# Fitting a nanobody to a yeast elongation factor domain

The surface this nanobody covers is a largely hydrophobic patch of helices and adjoining loops, dotted with polar and charged side chains. It belongs to the GST C-terminal domain of a putative elongation factor 1 gamma homolog from Saccharomyces cerevisiae. None of these binders has been made or assayed, so every structure and outcome is a prediction.

Target sequence: DFKTRADILRWESLSNSDFLNEVCEVFFPLIGVKPYNATEFKAARENVDTIVSLYEKRLKKQQYLVCDDHETLADLISAAAFSLGFISFFDETWRSKHPEVTRWFNRVIKSRFFEGEFESFKMCETEMQPIK

Starting nanobody: QVQLQESGGGLVQPGGSLRLSCAASGFTFSPHFMNWVRQAPGEGREWVSSIFSLVGRAYYADSVKGRFTIARDNVKNTLYLLMDSLKSDDTAVYYCARGDLSDVGPGFDFDSWGQGTQVTVSS

Modelled complex:
Amino acid sequence: DFKTRADILRWESLSNSDFLNEVCEVFFPLIGVKPYNATEFKAARENVDTIVSLYEKRLKKQQYLVCDDHETLADLISAAAFSLGFISFFDETWRSKHPEVTRWFNRVIKSRFFEGEFESFKMCETEMQPIK
Amino acid sequence: QVQLQESGGGLVQPGGSLRLSCAASGFTFSPHFMNWVRQAPGEGREWVSSIFSLVGRAYYADSVKGRFTIARDNVKNTLYLLMDSLKSDDTAVYYCARGDLSDVGPGFDFDSWGQGTQVTVSS
Repeated sequence: DFKTRADILRWESLSNSDFLNEVCEVFFPLIGVKPYNATEFKAARENVDTIVSLYEKRLKKQQYLVCDDHETLADLISAAAFSLGFISFFDETWRSKHPEVTRWFNRVIKSRFFEGEFESFKMCETEMQPIK
Repeated sequence: QVQLQESGGGLVQPGGSLRLSCAASGFTFSPHFMNWVRQAPGEGREWVSSIFSLVGRAYYADSVKGRFTIARDNVKNTLYLLMDSLKSDDTAVYYCARGDLSDVGPGFDFDSWGQGTQVTVSS
């Protein structure tokens, strides 16, 4: 129980800091909120994939980030961060390379915690291009 | 339906401070970005700040970093923009906006916008 809470905090922290920040460095130029810089954008894309590999590896072993049989706050916070990618640049090609994360995401967004906010959610088919 | 209503704008001298509020209704806070966007007369929209509602992580345009703070009050379902060290270049109508996770597109295509509140910084 204490170990479970510690694991929740570890995965929540990764999602809330390192992962979300790198995802936003890609997402904001894609939606035109920040100017596009090719060097920074490319680096952010690479950093996102590096971090995602940690999630993919974990989710090969169990259905949820902390527990095998149910979601925790770690899954909910992480899925919220991932949603920015799935709506904008985690396209069909990307998803085929990350099947465990994709399966996990589809499972977690059905959580009652989100109160139906994901009912209309549609993953991008083709990656958005930045406004240059 | 989602409704956003800004308030707190006004006339202020350079170096002054203002607090803008955005009362939100019609949704619970969730994995959306809540945003402040401004538009000066005769100009296009300029992004000011965003907060990722679920975790409270804030992001700022370079032009306002260190002077503006975005915050939220979960009890009142209200978004704030605390503006310090105001400059004449900050004169604009300030809008509160929400990005729908199912319909975020390029070019400030947010799904819900308030009516705006005028901020005027003049000596």

Residues are numbered sequentially along each chain, not by an antibody scheme. The nanobody's binding loops are CDR1, CDR2 and CDR3. Each mutant is built from, and compared with, the best design so far, called the working design.

## Contacts across the three loops

Does predicted binding drop with S30L and F108R? Yes, sharply. In the starting binder, Ser30 of CDR1 rests against target Glu117, and Phe108 of CDR3 against target Val33. The mutant cannot be placed reliably on the target. A charged arginine seems a poor partner for valine, but either swap could be responsible.

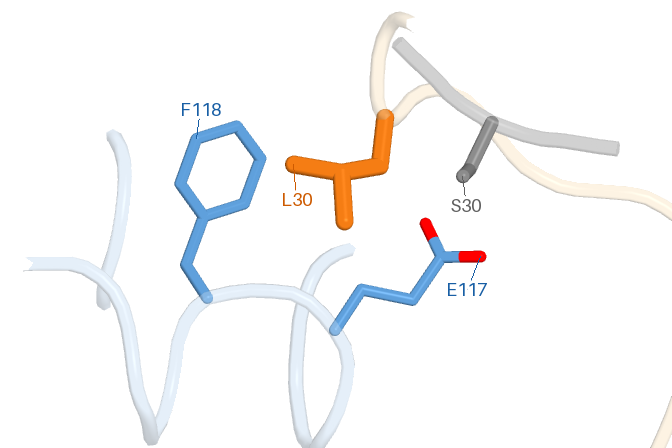
S30L beside target Glu117 and Phe118, with the old side chain gray, the new one orange and target residues blue. Only one of the repeated predictions is pictured each time, with dashes for its possible hydrogen bonds; some don't hold up in repeat predictions, and the text doesn't count them.

Is the mutant with S30N and V55R expected to bind worse than the working design? Yes, it is worse. Binder Asn30 loses the contact with target Glu117. In CDR2, Arg55 keeps valine's packing against target Asn16 and Ile77 and adds a salt bridge to Glu12, so a new charge pair is no guarantee of improvement.

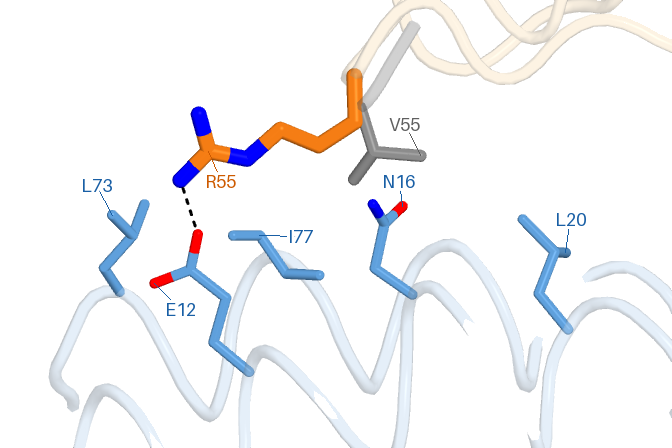
V55R near target Glu12, Asn16 and Ile77.

In which direction do Y59A and R98L push modelled binding? Steeply downward. Tyr59 in CDR2 hydrogen-bonds to target Asn21 and lies against Cys24 and Phe28, while Arg98 in CDR3 has no stable target partner. The mutant's position is uncertain. Removing the tyrosine ring is a plausible cause, though the two swaps are not separated.

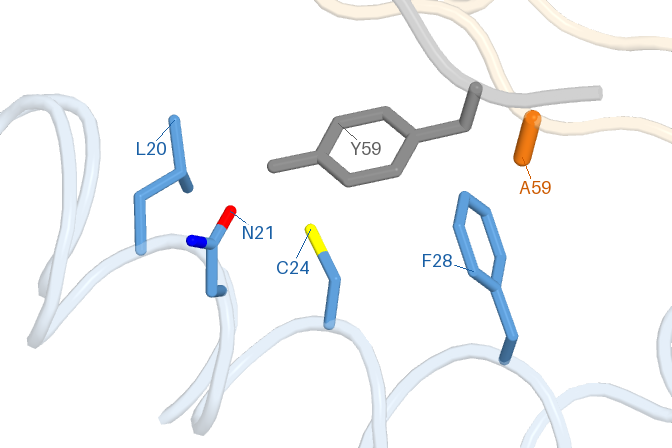
Y59A near target Asn21, Cys24 and Phe28.

Consider T28S with G107L: does computed binding drop? Yes, it drops. Leu107 in CDR3 keeps glycine's backbone hydrogen bond to target Ile31 and adds packing against Gly32 and Val33. In CDR1, Ser28 hydrogen-bonds to target Glu115, where threonine only grazes Glu117. Framework Trp47 loses target Lys34, but these mostly added contacts do not explain the decline.

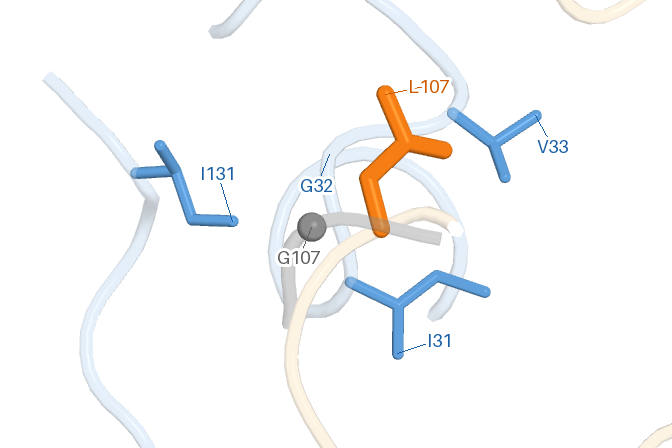
G107L beside target Ile31, Gly32 and Val33.

Is the S102P and G107L mutant predicted to be a worse binder? Yes, far worse. In the working design's CDR3, Ser102 brushes target Ile87, Ser120 and Phe121, and Gly107 bonds to the backbone of target Ile31. No dependable complex emerges for the mutant. Adding a rigid proline while removing a flexible glycine may distort the loop.

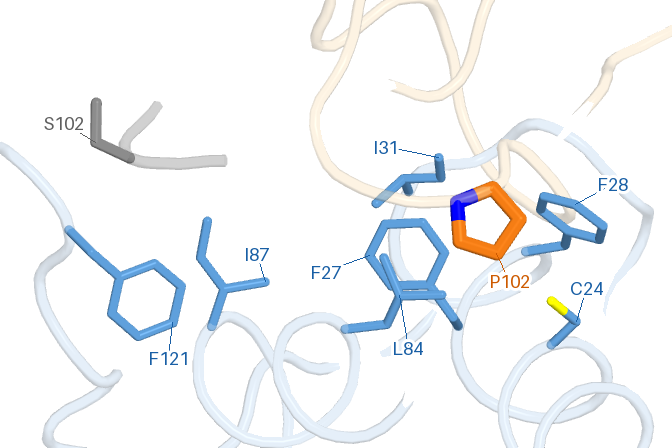
S102P, laid onto the earlier design's pose, near target Phe27, Ile87 and Phe121.

Which way do L54H and L101M move predicted binding? Far downward. Leu54 in CDR2 sits against target Ile77, and Leu101 in CDR3 skims a mostly nonpolar target patch including Leu84, Ile87 and Phe121. The mutant's contacts cannot be trusted. Histidine may be too polar here, although the more flexible methionine could also contribute.

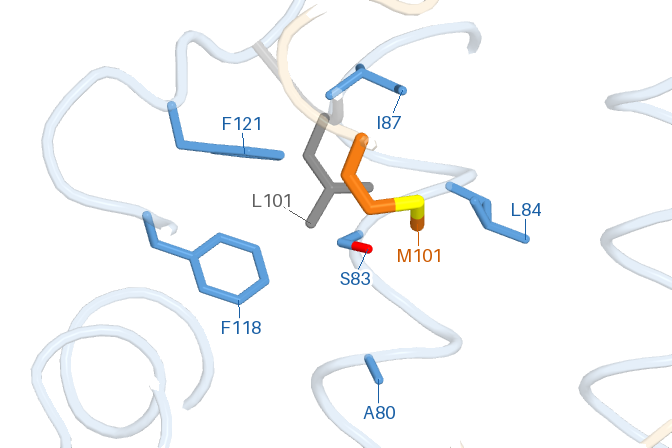
L101M among target Leu84, Ile87, Phe118 and Phe121.

Judge F52D alone: is binding expected to drop? Yes, severely. Phe52 in CDR2 makes only glancing contact with target Leu20, yet with aspartate the binder finds no convincing fit. Trading a large ring for a small charged group is probably costly beside a nonpolar surface.

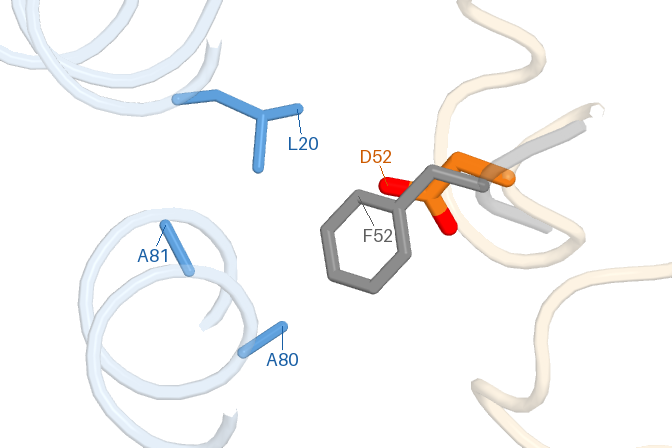
F52D near target Leu20, Ala80 and Ala81.

## CDR1 and the CDR3 turn

Is the mutant with F29G and F108L worse at binding in the model? No, it is better, and both swaps enter the working design. Binder Leu108 keeps phenylalanine's contact with target Val33, adds Gly32 and forms a backbone hydrogen bond with Ile31. Binder Gly29 grazes target Glu117, where Phe29 has no lasting contact.

CDR2 shifts too: its Leu54 gains target Ala80 and Phe118, while its Tyr59 loses the hydrogen bond to target Asn21. The smaller side chain at binder position 108 may let the backbones approach, but neither swap can be credited separately.

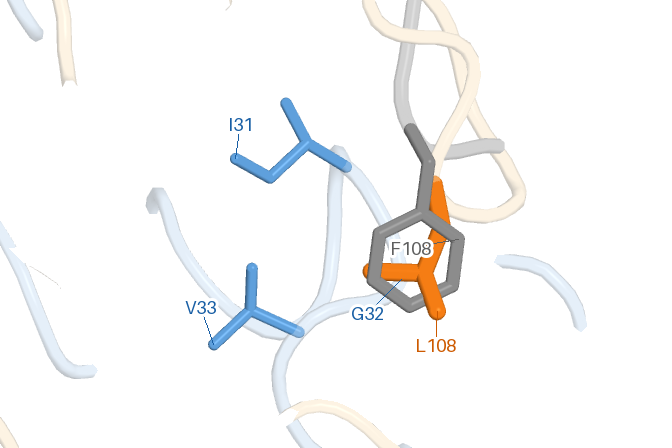
F108L beside target Ile31, Gly32 and Val33.

In which direction does H32Y push computed binding? Strongly downward. Neither histidine nor tyrosine at this CDR1 position holds a steady contact with the target. Binder Gly29 and Ser30 gain backbone hydrogen bonds to the target loop spanning Glu117 to Ser120. That suggests CDR1 rearranges, but leaves the loss unexplained.

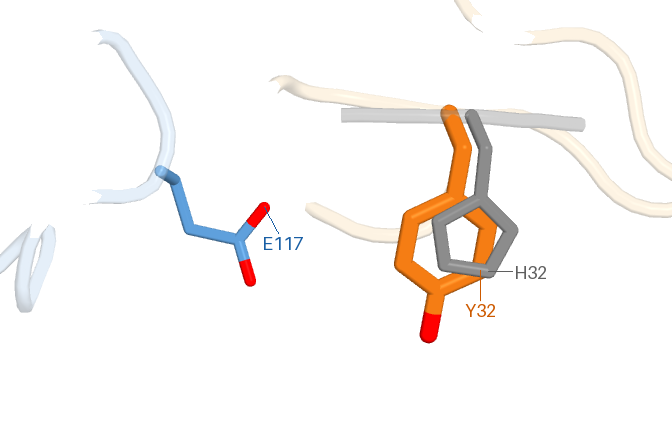
H32Y near target Glu117.

Does predicted binding drop when H32Y comes with G105K? Yes, though less than with H32Y alone. Binder Tyr32 still lacks a partner, and Lys105 in CDR3 brushes only target Ile31, where glycine also brushes Met128. Binder Phe33 trades target Phe27 and Leu84 for Ile31, so the bulkier tyrosine may be unsettling its neighbor.

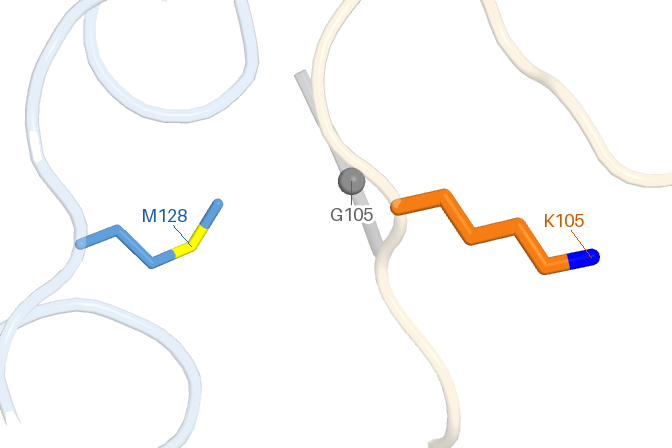
G105K beside target Met128.

Is the G105L and P106L mutant expected to bind worse than the working design? Yes, it is. The leucines repeat the old contacts, with binder position 105 skimming target Ile31 and Met128 and position 106 resting on target Ile131. However, binder Leu108 loses its backbone bond to target Ile31 and its contact with Gly32. The glycine and proline may shape a turn that aligns this stretch.

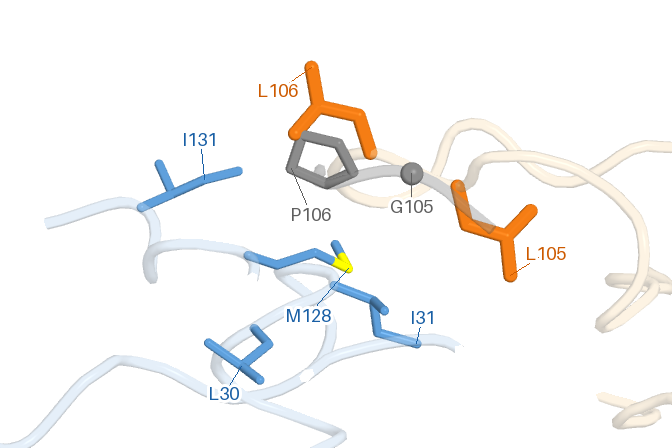
G105L and P106L near target Ile31, Met128 and Ile131.

Which way does G105K alone push modelled binding? Upward, and the working design takes the swap. Like glycine, binder Lys105 only lightly touches target Ile31 and Met128, but neighboring binder Val104 now packs against that methionine. No salt bridge appears, so the benefit may come from loop positioning. This also points to H32Y as the liability in the earlier pairing.

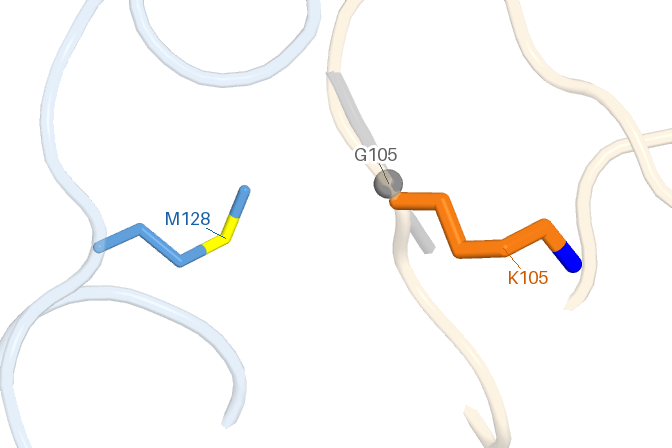
G105K with target Met128 alongside.

## The face against the target helices

Take G29Y with F52I: does predicted binding drop? Yes, it drops. Binder Tyr29 grazes target Glu117 just as glycine does. Binder Ile52 keeps phenylalanine's contact with target Leu84 but exchanges Ala80 for Phe28, and binder Phe33 slips off target Phe27 and Leu84. A branched side chain may substitute poorly for the flat ring, though G29Y could share the blame.

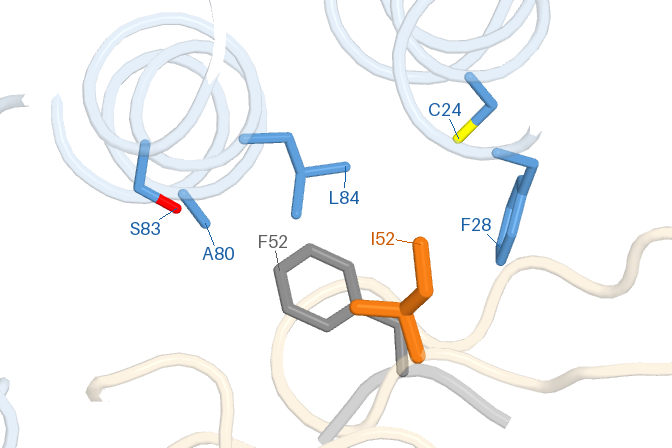
F52I among target Phe28, Ala80 and Leu84.

Is the mutant with F52S and R57D computed to bind worse? Yes, much worse. In the working design's CDR2, Phe52 covers target Ala80 and Leu84, while Arg57 hydrogen-bonds to target Asn21 and the Asn16 backbone. The mutant has no reliable bound arrangement, plausibly because serine cannot fill the ring's space and aspartate lacks arginine's reach and hydrogen-bond donors.

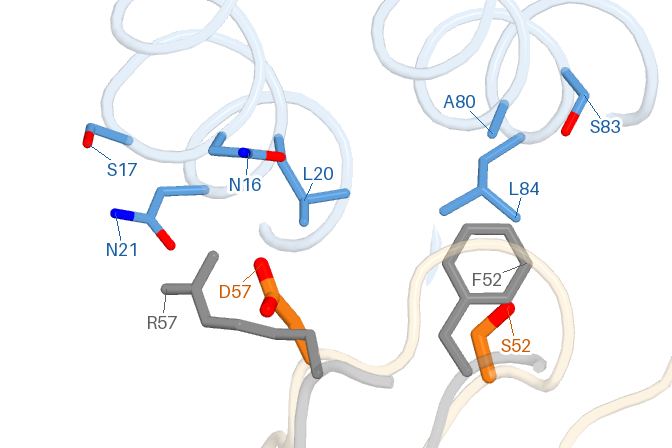
R57D and F52S near target Asn16, Asn21, Ala80 and Leu84.

In which direction do F33V and V104I send expected binding? Sharply downward. Phe33 in CDR1 nestles against target Phe27, Phe28 and Leu84, whereas valine holds none of them. In CDR3, Ile104 keeps target Ile87 but trades Phe27 and Met128 for Ile31. Binder Phe52 picks up the two target rings, apparently without making up for these changes.

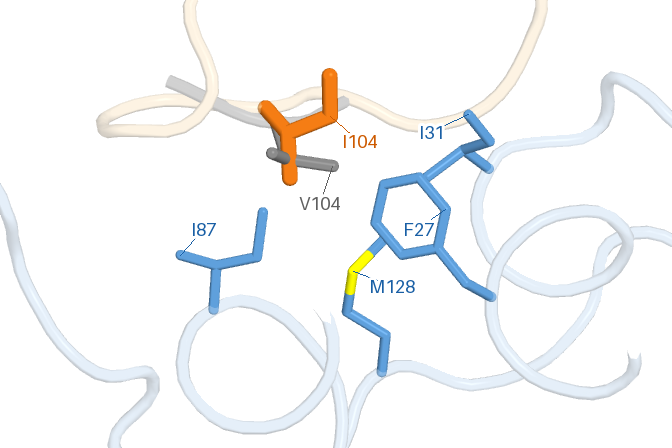
V104I among target Phe27, Ile31, Ile87 and Met128.

Does modelled binding fall with V55S and G107L? Yes, a long way. Binder Val55 skims target Asn16, Leu20 and Ala80, while serine reaches only Leu20. Binder Leu107 retains the backbone bond to target Ile31, but binder Leu108 loses its own, and binder Pro106 leaves target Met128. Every mutant containing G107L fares worse, suggesting that glycine suits this turn, although the swap is never tested alone.

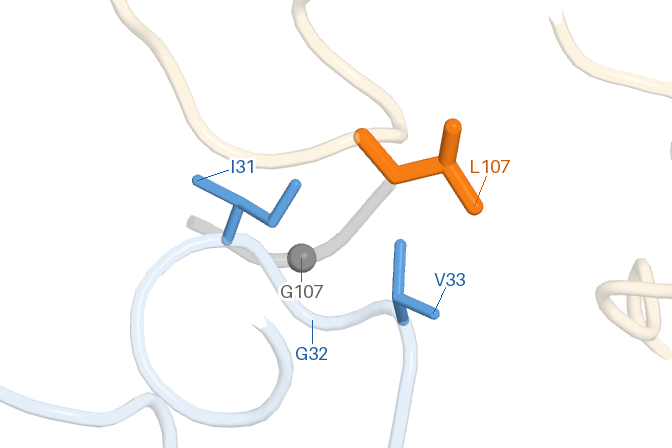
G107L near target Ile31, Gly32 and Val33, with the old binder laid onto the new pose.

Is Y59E predicted to bind worse than the working design? Yes, it is worse. Binder Tyr59 lies against target Cys24 and Phe28. Glutamate keeps Phe28 and forms a salt bridge with target Lys34, but gives up Cys24, and binder Arg57 loses its bond to the target Asn16 backbone. The ring's packing appears more valuable than the charge pair.

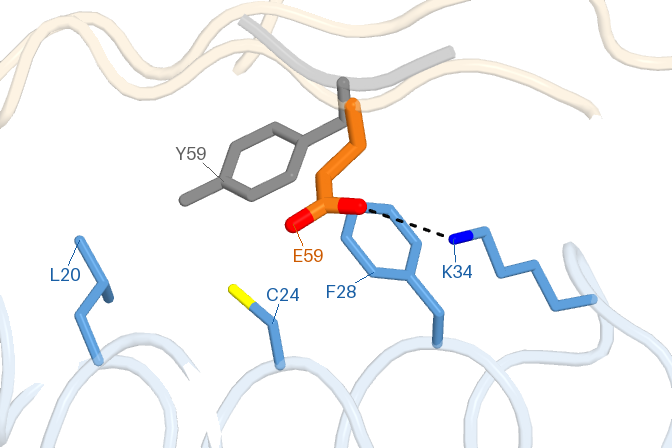
Y59E near target Cys24, Phe28 and Lys34.

Which way do A58T and G99L push predicted binding? Upward, and both swaps are kept. Position 58 in CDR2 has no stable target contact before or after. In CDR3, Gly99 has none either, but leucine reaches target Phe27, while binder Leu101 lets go of target Phe121. Added hydrophobic packing is the likelier explanation, though an indirect effect of A58T remains possible.

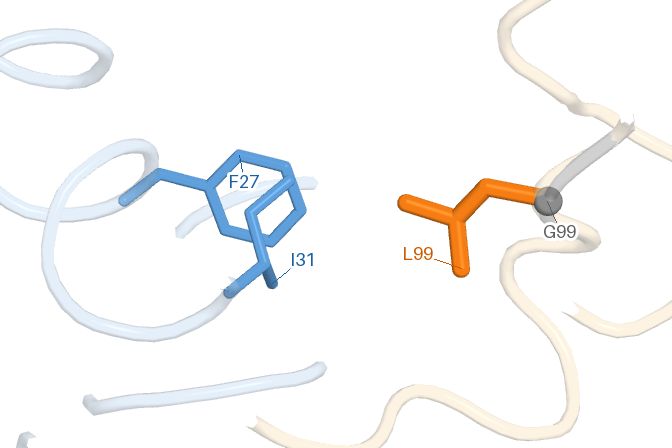
G99L beside target Phe27 and Ile31.

## The whole interface

The best design carries F29G, A58T, G99L, G105K and F108L. Its interface is modelled with confidence, and it is predicted to bind far better than the starting nanobody.

Final sequence: QVQLQESGGGLVQPGGSLRLSCAASGFTGSPHFMNWVRQAPGEGREWVSSIFSLVGRTYYADSVKGRFTIARDNVKNTLYLLMDSLKSDDTAVYYCARLDLSDVKPGLDFDSWGQGTQVTVSS

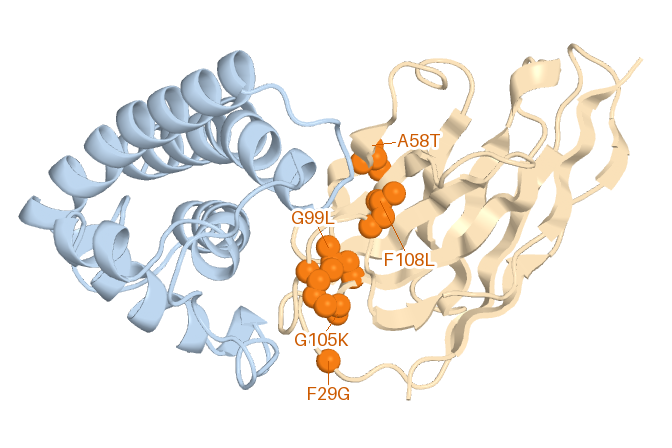
The final complex, with the target pale blue, the binder pale orange and side chains that differ from the start as orange spheres.

The predictions favor a binder that covers the target helices with nonpolar side chains. Aromatic rings suit binder positions 33, 52 and 59, which together meet target Cys24, Phe27, Phe28, Ala80 and Leu84. Binder Leu54, Leu99, Leu101 and Val104 extend that packing, and Arg57 supplies a long hydrogen-bond donor for target Asn16 and Asn21.

Around target Ile31, they favor a close backbone fit, with lysine, proline, glycine and leucine at binder positions 105 to 108 and both of the last two hydrogen-bonding to the target backbone.

They argue against shrinking the central rings or replacing them with acidic residues, against tyrosine at binder position 32 and, less certainly, against leucine at 106 or 107. On this surface, a new salt bridge or hydrogen bond appears to matter less than preserving the hydrophobic packing and the shape of CDR3.